# Shaping a nanobody against ClpS

The target is ClpS from Campylobacterota, an adapter protein that delivers substrates to the ATP-dependent Clp protease.

Target sequence: MSNEIEIELNEDLEVEEPKKYNVFLLNDDYSTMDFVIDVLVKVFRKTNSEAETIMLNIHNNGKGLCGVYSFEIASTKVAQVKTMSREKGFPLKAVMEEE

The site is mostly helical. It offers the hydrophobic side chains of target M33, V36, I37, M55, L56 and I58, together with acidic D34 and E52, the ring of H59, and a loop running from N27 to T32.

Starting nanobody: QVQLVESGGGLVRTGGSLRLSCAASGSITNFFMWKWYRQAPGLQREWIATILFSPGVKYASSVEGRFTGSRENEETVYLYLNNLEPEDTAVYYCEVETLGKPETYWGQGTQVTVSS

In silico complex, binder last:
């Protein structure tokens, strides 16, 4: 009986790149500028200059892109915004959508 | 209902200084972008400053270096008028825009008169 070792190169084996998700803060009528800044700095780690740009986008377009993350990190960011908003009594929301 | 009240105007000699205030009151406080304008007799309203939280205040070239804007808190901004000249004579207006809905509020104005 013979043993044959066959080495097969499989170029069809691909590692699917994990999907990325955009996280937006949504416009609302009640959240204060100072609260939105606090969220952008604490949750999204933005500088004041970056936060200004994002808030201009919220003001002008109804939403501002805060970052692009893996599903798990994006979900965590959305939950953190929800928690901070509830604690401070503001209706600020984040949403995530596939890139 | 939001009300804006400008104050701090008055009569001052050339080279003098004033501090204008703009205070908002009412049921909502999601103010984002504050602007100062002025209107001299017979002229159109002129934009002079825009106040955001960073990187500071944007100024019209006619006032840059002489006027300084600042934000005191969510409901109050200032405009410091230095080295005043007779051509700075005008009614000064404050305007604020909310972060979310693009509602604009403005006040009655405060008179600044610069004498020779």
């Amino acid at each position: 009986m013979s043993n044959e070792i066959e080495i097969e190169l499989n170029e069809d084996l691909e590692v699917e790149e994990p999907k990325k998700y955009n996280v937006f803060l949504l416009n609302d009528d009640y959240s204060t500028m100072d609260f939105v800044i606090d969220v952008l700095v604490k949750v999204f780690r933005k500088t004041n200059s970056e936060a200004e740009t994002i808030m201009l986008n919220i003001h002008n377009n109804g939403k501002g892109l805060c970052g692009v993350y893996s599903f798990e990190i994006a979900s965590t960011k959305v939950a953190q915004v929800k928690t901070m908003s509830r604690e401070k009594g503001f209706p600020l929301k984040a949403v995530m959508e596939e890139e | 209902q939001v009300q804006l009240v400008e104050s701090g105007g008055g009569l001052v000699r050339t080279g003098g200084s004033l501090r204008l205030s703009c205070a908002a009151s009412g049921s909502i406080t999601n103010f984002f972008m504050w602007k100062w304008y002025r209107q001299a007799p017979g002229l159109q309203r002129e934009w002079i400053a825009t106040i955001l939280f960073s990187p500071g205040v944007k100024y019209a070239s006619s006032v840059e270096g002489r006027f300084t804007g600042s934000r005191e808190n969510e409901e109050t901004v200032y405009l410091y008028l230095n080295n005043l000249e007779p051509e700075d004579t005008a009614v000064y207006y404050c305007e604020v825009e909310t972060l979310g809905k693009p509602e604009t509020y403005w006040g009655q104005g405060t008179q600044v008169t610069v004498s020779s």

Numbering is sequential along each chain, with no antibody scheme, and all substitutions are in the binder. At the start, binder F32 in CDR1, F53 in CDR2 and L99 in CDR3 all lie against target M55 and its neighbours. All structures and outcomes here are computed predictions, not laboratory measurements.

## Trial 1

Problem: What does N30K/F32M/G100Y, spanning CDR1 and CDR3, do to the starting design?

Solution: It ranks worse. Binder N30 originally hydrogen bonds to the backbone of target D29, F32 rests on target M33, M55, L56 and H59, and G100 only grazes the site. The variant cannot be placed reliably, and no single substitution can be blamed.

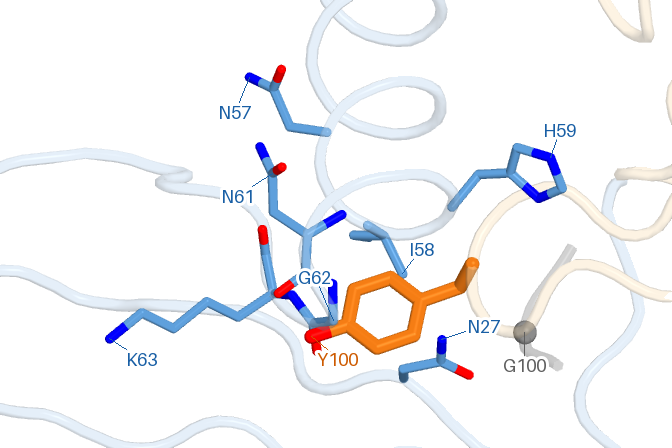
G100Y overlaid on the earlier pose near target N27 and H59, with the old residue gray, the new one orange and target residues blue. Only one of the repeated predictions is pictured each time, with dashes for its possible hydrogen bonds; the text counts only contacts that most of the models share.

## Trial 2

Problem: How does N30D/F32S/F53L, in CDR1 and CDR2, compare with the start?

Solution: Predicted affinity falls. Two rings disappear, including binder F53, which reaches from target M33 and I37 to E52 and M55. No dependable complex emerges, plausibly because the smaller side chains cover less hydrophobic surface.

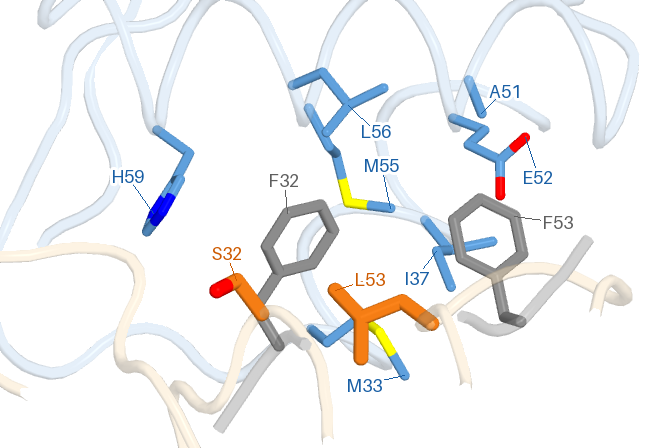
F53L and F32S overlaid on the earlier pose, with target M33, I37, M55 and H59.

## Trial 3

Problem: What happens with L99Y alone, in CDR3?

Solution: It ranks better and becomes the running best. Leucine contacts target M55 and H59, whereas tyrosine lies against target M33, V36 and M55, suggesting that a broad ring fills this hydrophobic patch more fully. Elsewhere, binder S54 gains hydrogen bonds to target E52, while framework R71 loses its salt bridge to target D34 and framework E74 loses some packing.

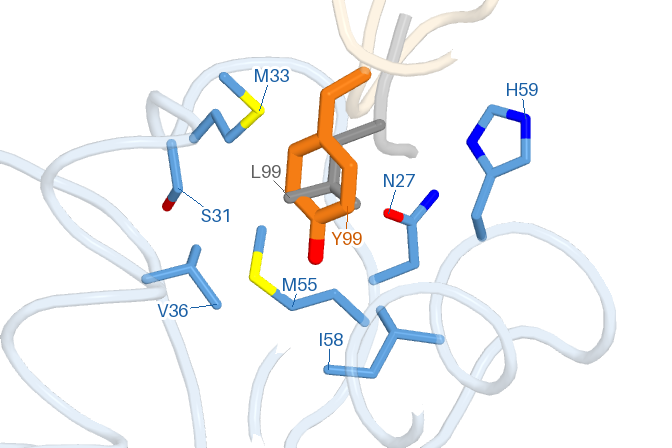
L99Y among target M33, V36, M55 and H59.

## Trial 4

Problem: With Y99 carried forward, what does F32Y do in CDR1?

Solution: Predicted affinity falls sharply. Binder F32 sits among target M33, M55, L56 and H59, and one added hydroxyl leaves the binding geometry uncertain. A polar group may be costly in these largely nonpolar surroundings.

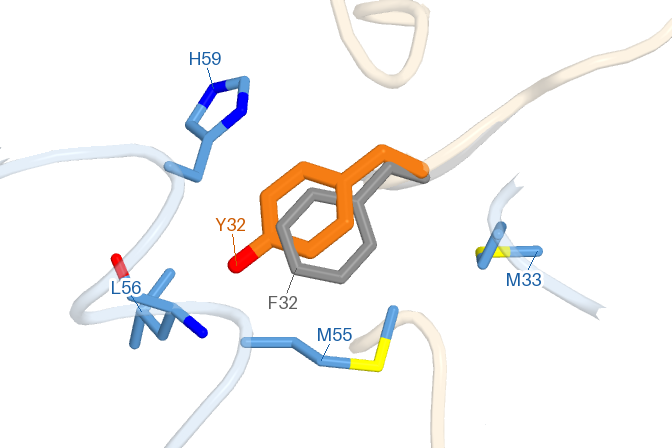
F32Y overlaid on the earlier pose, with target M33, M55, L56 and H59.

## Trial 5

Problem: What if a CDR3 substitution joins it, giving F32Y/K101H?

Solution: The pair ranks far worse than the running best. Binder K101 normally leans on target D29, but the variant has no trustworthy placement from which to read histidine's contacts. F32Y alone could account for the decline.

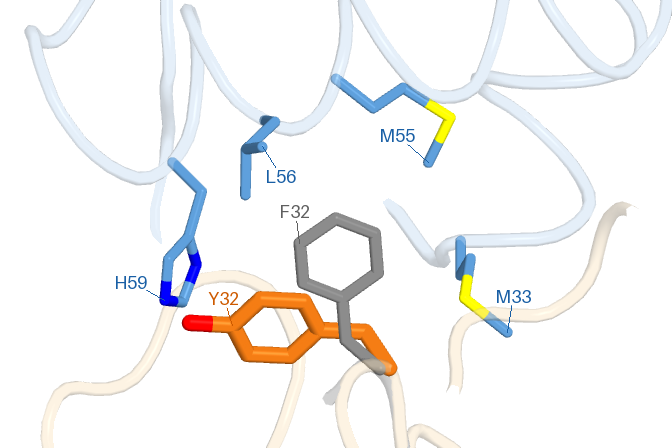
F32Y from this pair, set on the earlier pose beside target M33, M55, L56 and H59.

## Trial 6

Problem: How does F32L/E97I/G100M, placing aliphatic side chains in CDR1 and CDR3, fare?

Solution: It is far less likely to bind, by the model. It removes the F32 ring and the carboxylate that hydrogen bonds to target H59, and enlarges a glycine whose backbone bonds to target N27. Any of these could matter, and the new contacts are unresolved.

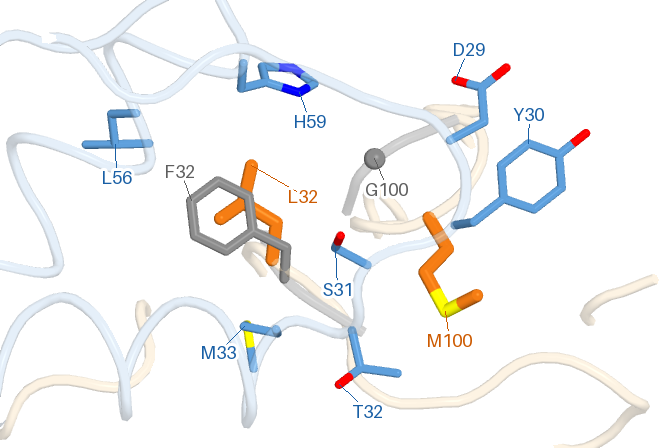
F32L and G100M near target D29, M33, L56 and H59.

## Trial 7

Problem: What comes of enlarging three consecutive CDR2 residues with L52Y/F53W/S54R?

Solution: The variant is far inferior by the score. All three original residues touch target E52. Arginine might seem a natural partner for that acid, but no credible complex is predicted. The combined bulk may crowd the helix.

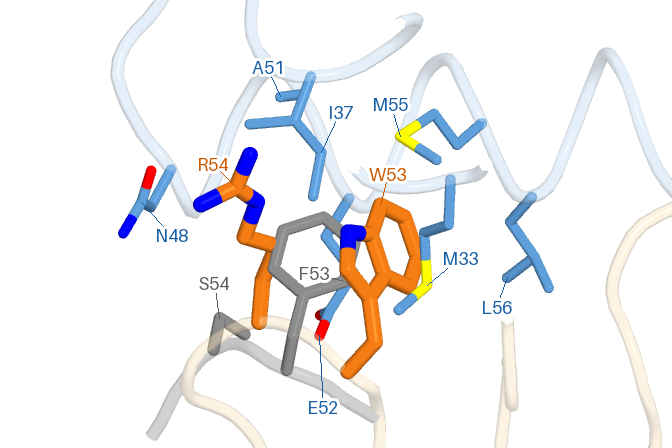
F53W and S54R overlaid on the earlier pose, with target I37, N48, E52 and M55.

## Trial 8

Problem: Where does F53L/S54N/G100H, in CDR2 and CDR3, rank?

Solution: It ranks far worse. In the running best, binder F53 covers target I37, A51 and M55, S54 bonds to target E52, and G100 bonds to target N27. Losing the ring is one possible cause, though the variant's placement is too uncertain to tell.

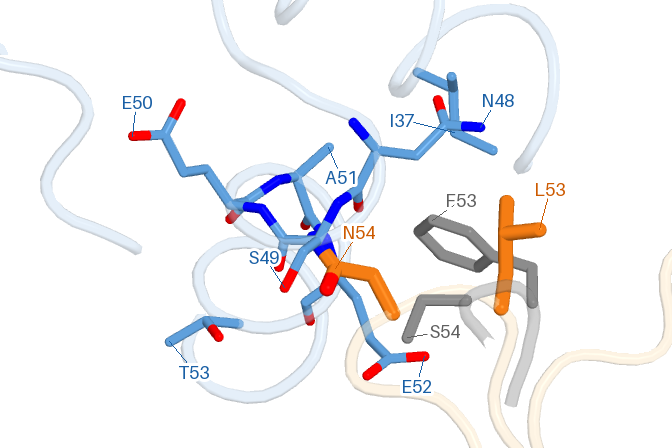
F53L and S54N overlaid on the earlier pose, with target I37, N48, A51 and E52.

## Trial 9

Problem: What does F53Y/S54L/P55E do in CDR2?

Solution: Predicted affinity rises greatly, making this the running best. Binder Y53 keeps contact with target I37, reaches target M33 and hydrogen bonds to target D34. L54 gives up serine's side-chain bond but covers target I37 and N48, surface that F53 touches in the previous design.

Binder E55, replacing a proline with no steady contact, forms a backbone hydrogen bond to target E52, as does G56. Unlike proline, glutamate has a backbone NH, which may help the loop cradle that acid. The three substitutions share the credit.

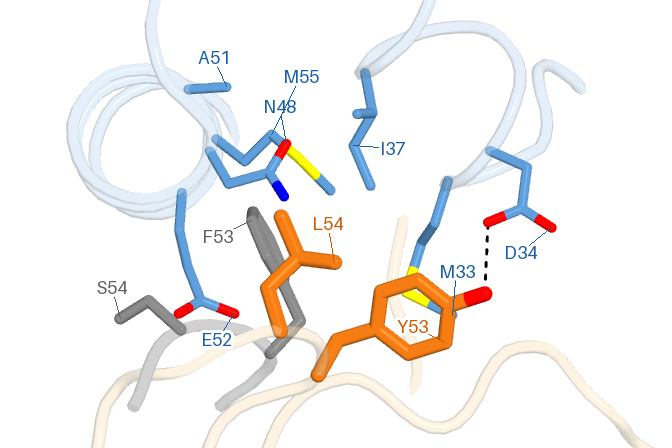
F53Y and S54L with target M33, D34, I37, N48 and E52.

## Trial 10

Problem: With the new CDR2 retained, what is the effect of Y99M in CDR3?

Solution: It is expected to reduce affinity greatly. Methionine touches target M33, M55 and H59, just as tyrosine now does, and the loop even gains backbone bonds to target N27 and H59. The contacts do not explain the loss; perhaps a rigid ring fits more snugly than a flexible chain.

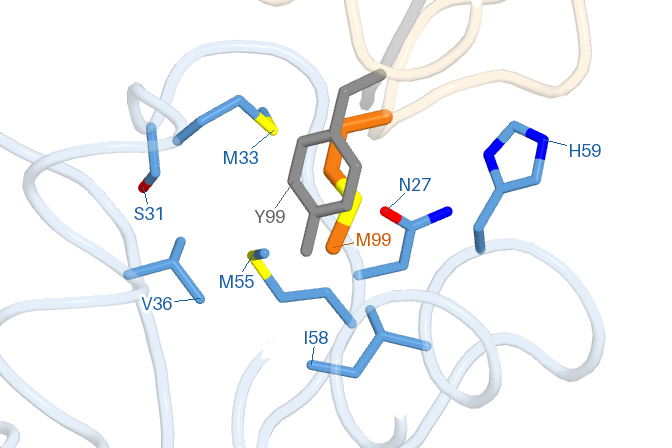
Y99M beside target N27, M33, M55 and H59.

## Trial 11

Problem: How does T29I/F32Y/L52F, in CDR1 and CDR2, compare?

Solution: It ranks far worse. Binder Y32 keeps phenylalanine's contacts and adds hydrogen bonds to target E52 and the backbone of target L56. F52 also reaches target L56, while binder position 29 stays peripheral. However, binder E55 and G56 lose their backbone bonds to target E52, and K101 leaves target D29. The new contacts may come at the expense of more valuable ones.

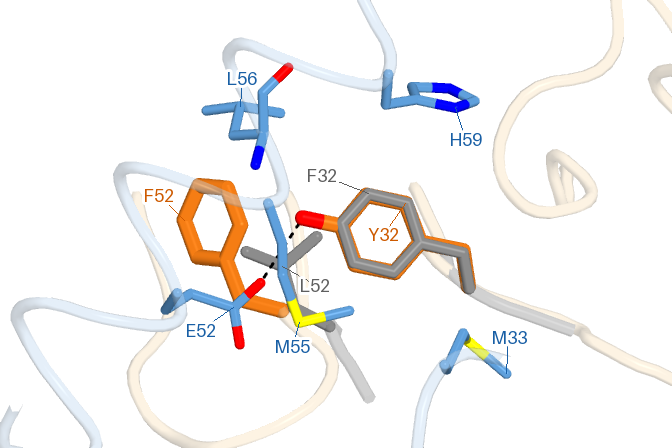
F32Y and L52F with target M33, E52, M55, L56 and H59.

## Trial 12

Problem: What follows from N30D/F32E/E97M, which adds acids to CDR1 and removes one from CDR3?

Solution: By the model, binding becomes far less likely. Binder N30 is by now marginal, but F32E puts a charge where a ring meets target M33, M55 and L56, and methionine cannot reproduce the E97 bond to target H59. With no reliable structure, the cost of burying charge is only a likely contributor.

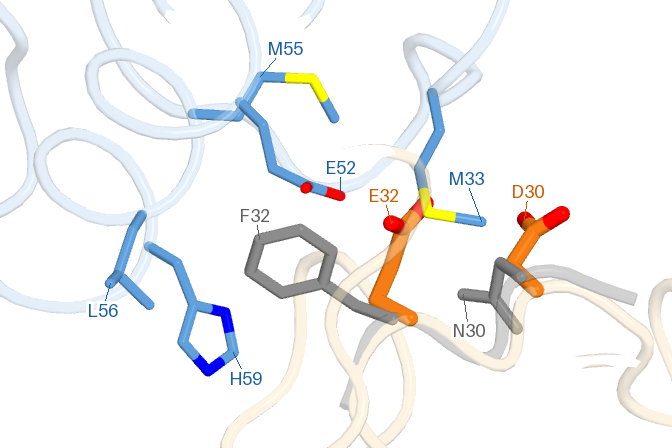
F32E and N30D overlaid on the earlier pose, with target M33, M55, L56 and H59.

## Trial 13

Problem: What does the single CDR3 substitution Y99V do?

Solution: Predicted affinity drops steeply, and the model settles on no clear arrangement. Valine is hydrophobic, but probably too short to span target M33, M55 and H59 as tyrosine does.

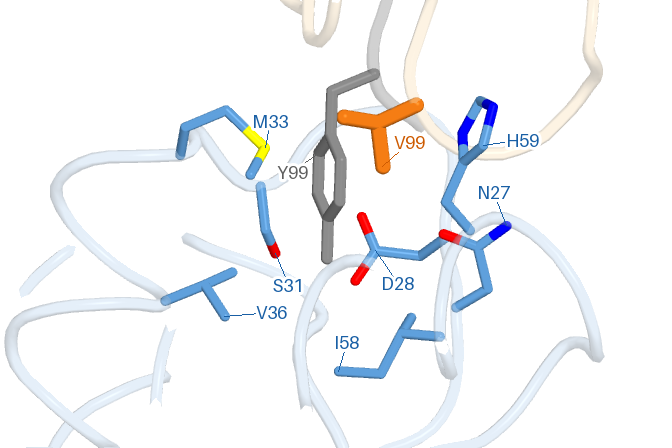
Y99V near target M33, V36, I58 and H59.

## Trial 14

Problem: And what of F32I/T98I/Y99V, across CDR1 and CDR3?

Solution: This is also far inferior by the score. Binder T98 only brushes target H59, but both replaced rings lie against target M33, M55 and H59. The new contacts cannot be assigned, and Y99V already causes a large predicted loss on its own.

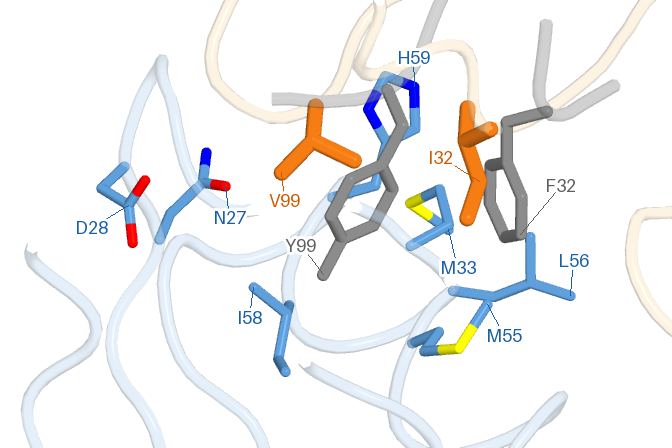
F32I and Y99V with target M33, M55, L56 and H59.

## Trial 15

Problem: How does E55H/K101R, in CDR2 and CDR3, fare against this acidic site?

Solution: It is expected to reduce affinity substantially. Binder R101 keeps lysine's contact with target D29 and adds a salt bridge, but H55 loses the backbone bond to target E52 and scarcely meets it. A salt bridge to the target's loop may be poor compensation for loosening CDR2.

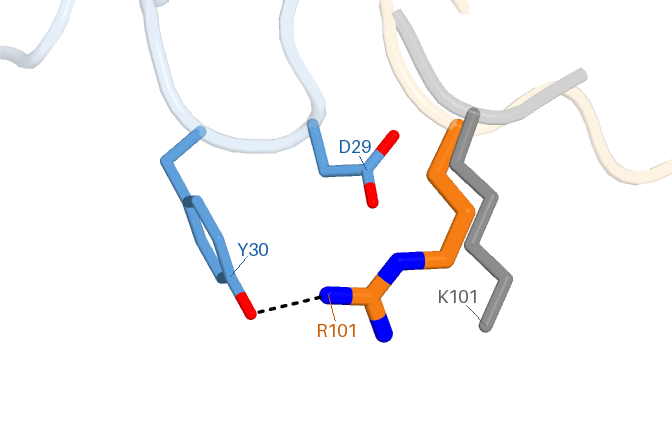
K101R beside target D29 and Y30.

## Trial 16

Problem: What is the result of L52W/Y99R, in CDR2 and CDR3?

Solution: The pair ranks far worse and yields no convincing complex. Tryptophan adds bulk where leucine meets target E52, while arginine brings charge to tyrosine's place against target M33 and M55. Either could be responsible.

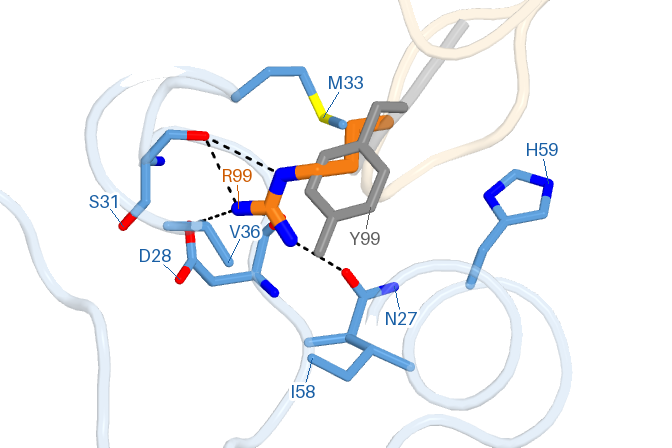
Y99R near target M33, V36, I58 and H59.

## Trial 17

Problem: What happens with F31I/E97S, in CDR1 and CDR3?

Solution: Predicted affinity is about unchanged, and the running best stays. Binder position 31 only skims target M33 with either side chain. S97 loses the hydrogen bond to target H59 and K101 leaves target D29, but binder G100 gains a backbone bond to that histidine and F32 reaches target E52. These shifts may offset one another.

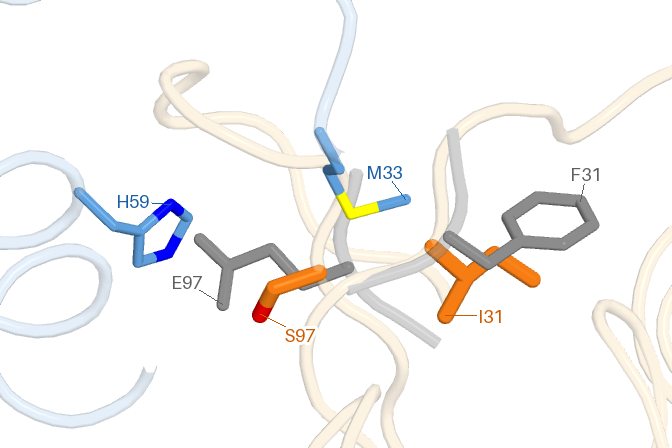
E97S and F31I with target M33 and H59.

## Trial 18

Problem: Where does Y99W/P102K, both in CDR3, rank?

Solution: It ranks better and becomes the running best. Binder W99 keeps tyrosine's contacts with target M33, M55 and H59, adds target V36 and I58, and hydrogen bonds to the backbone of target S31. The larger indole, with its NH donor, appears to suit a hydrophobic patch with a polar edge. K102 retains proline's contact with target H59 and adds a bond to its backbone, so either substitution may contribute.

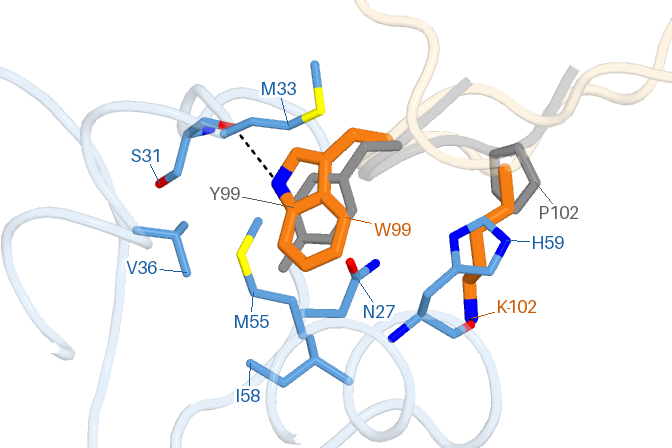
Y99W and P102K with target S31, M33, V36, M55, I58 and H59.

## What this target wants

The overall best carries F53Y/S54L/P55E/L99W/P102K relative to the start. It ranks far better than the starting design, and its interface is predicted with confidence.

Final sequence: QVQLVESGGGLVRTGGSLRLSCAASGSITNFFMWKWYRQAPGLQREWIATILYLEGVKYASSVEGRFTGSRENEETVYLYLNNLEPEDTAVYYCEVETWGKKETYWGQGTQVTVSS

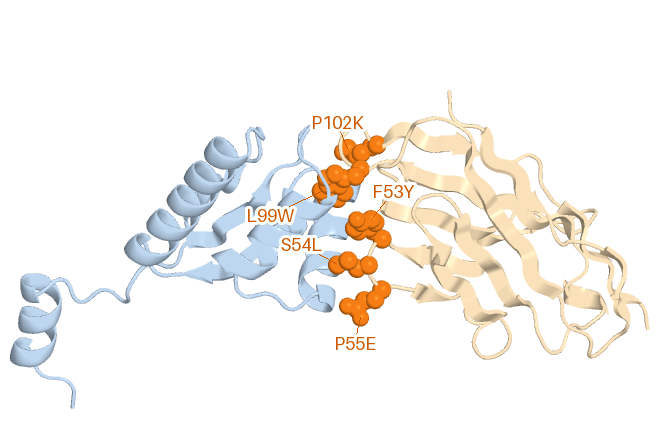
The whole final complex, with the target pale blue, the binder pale orange and side chains that differ from the start as orange spheres.

The predictions favor aromatic side chains at binder positions 32, 53 and 99, gathered around target M33 and the neighbouring hydrophobic surface. Position 32 does best as phenylalanine: every variant replacing it ranks worse, although only tyrosine is tested alone. At position 99, tyrosine outranks leucine, methionine and valine, and tryptophan paired with K102 ranks better still.

In CDR2, the favored combination is Y53 bonding to target D34, hydrophobic L54 over target I37, and E55 within a stretch of backbone that hydrogen bonds to target E52. Binder positions 31 and 97 appear more tolerant.

The predictions argue against small or charged replacements for the three rings, and against substitutions that disturb the backbone bonds to target E52, even when they add a hydrogen bond or salt bridge elsewhere.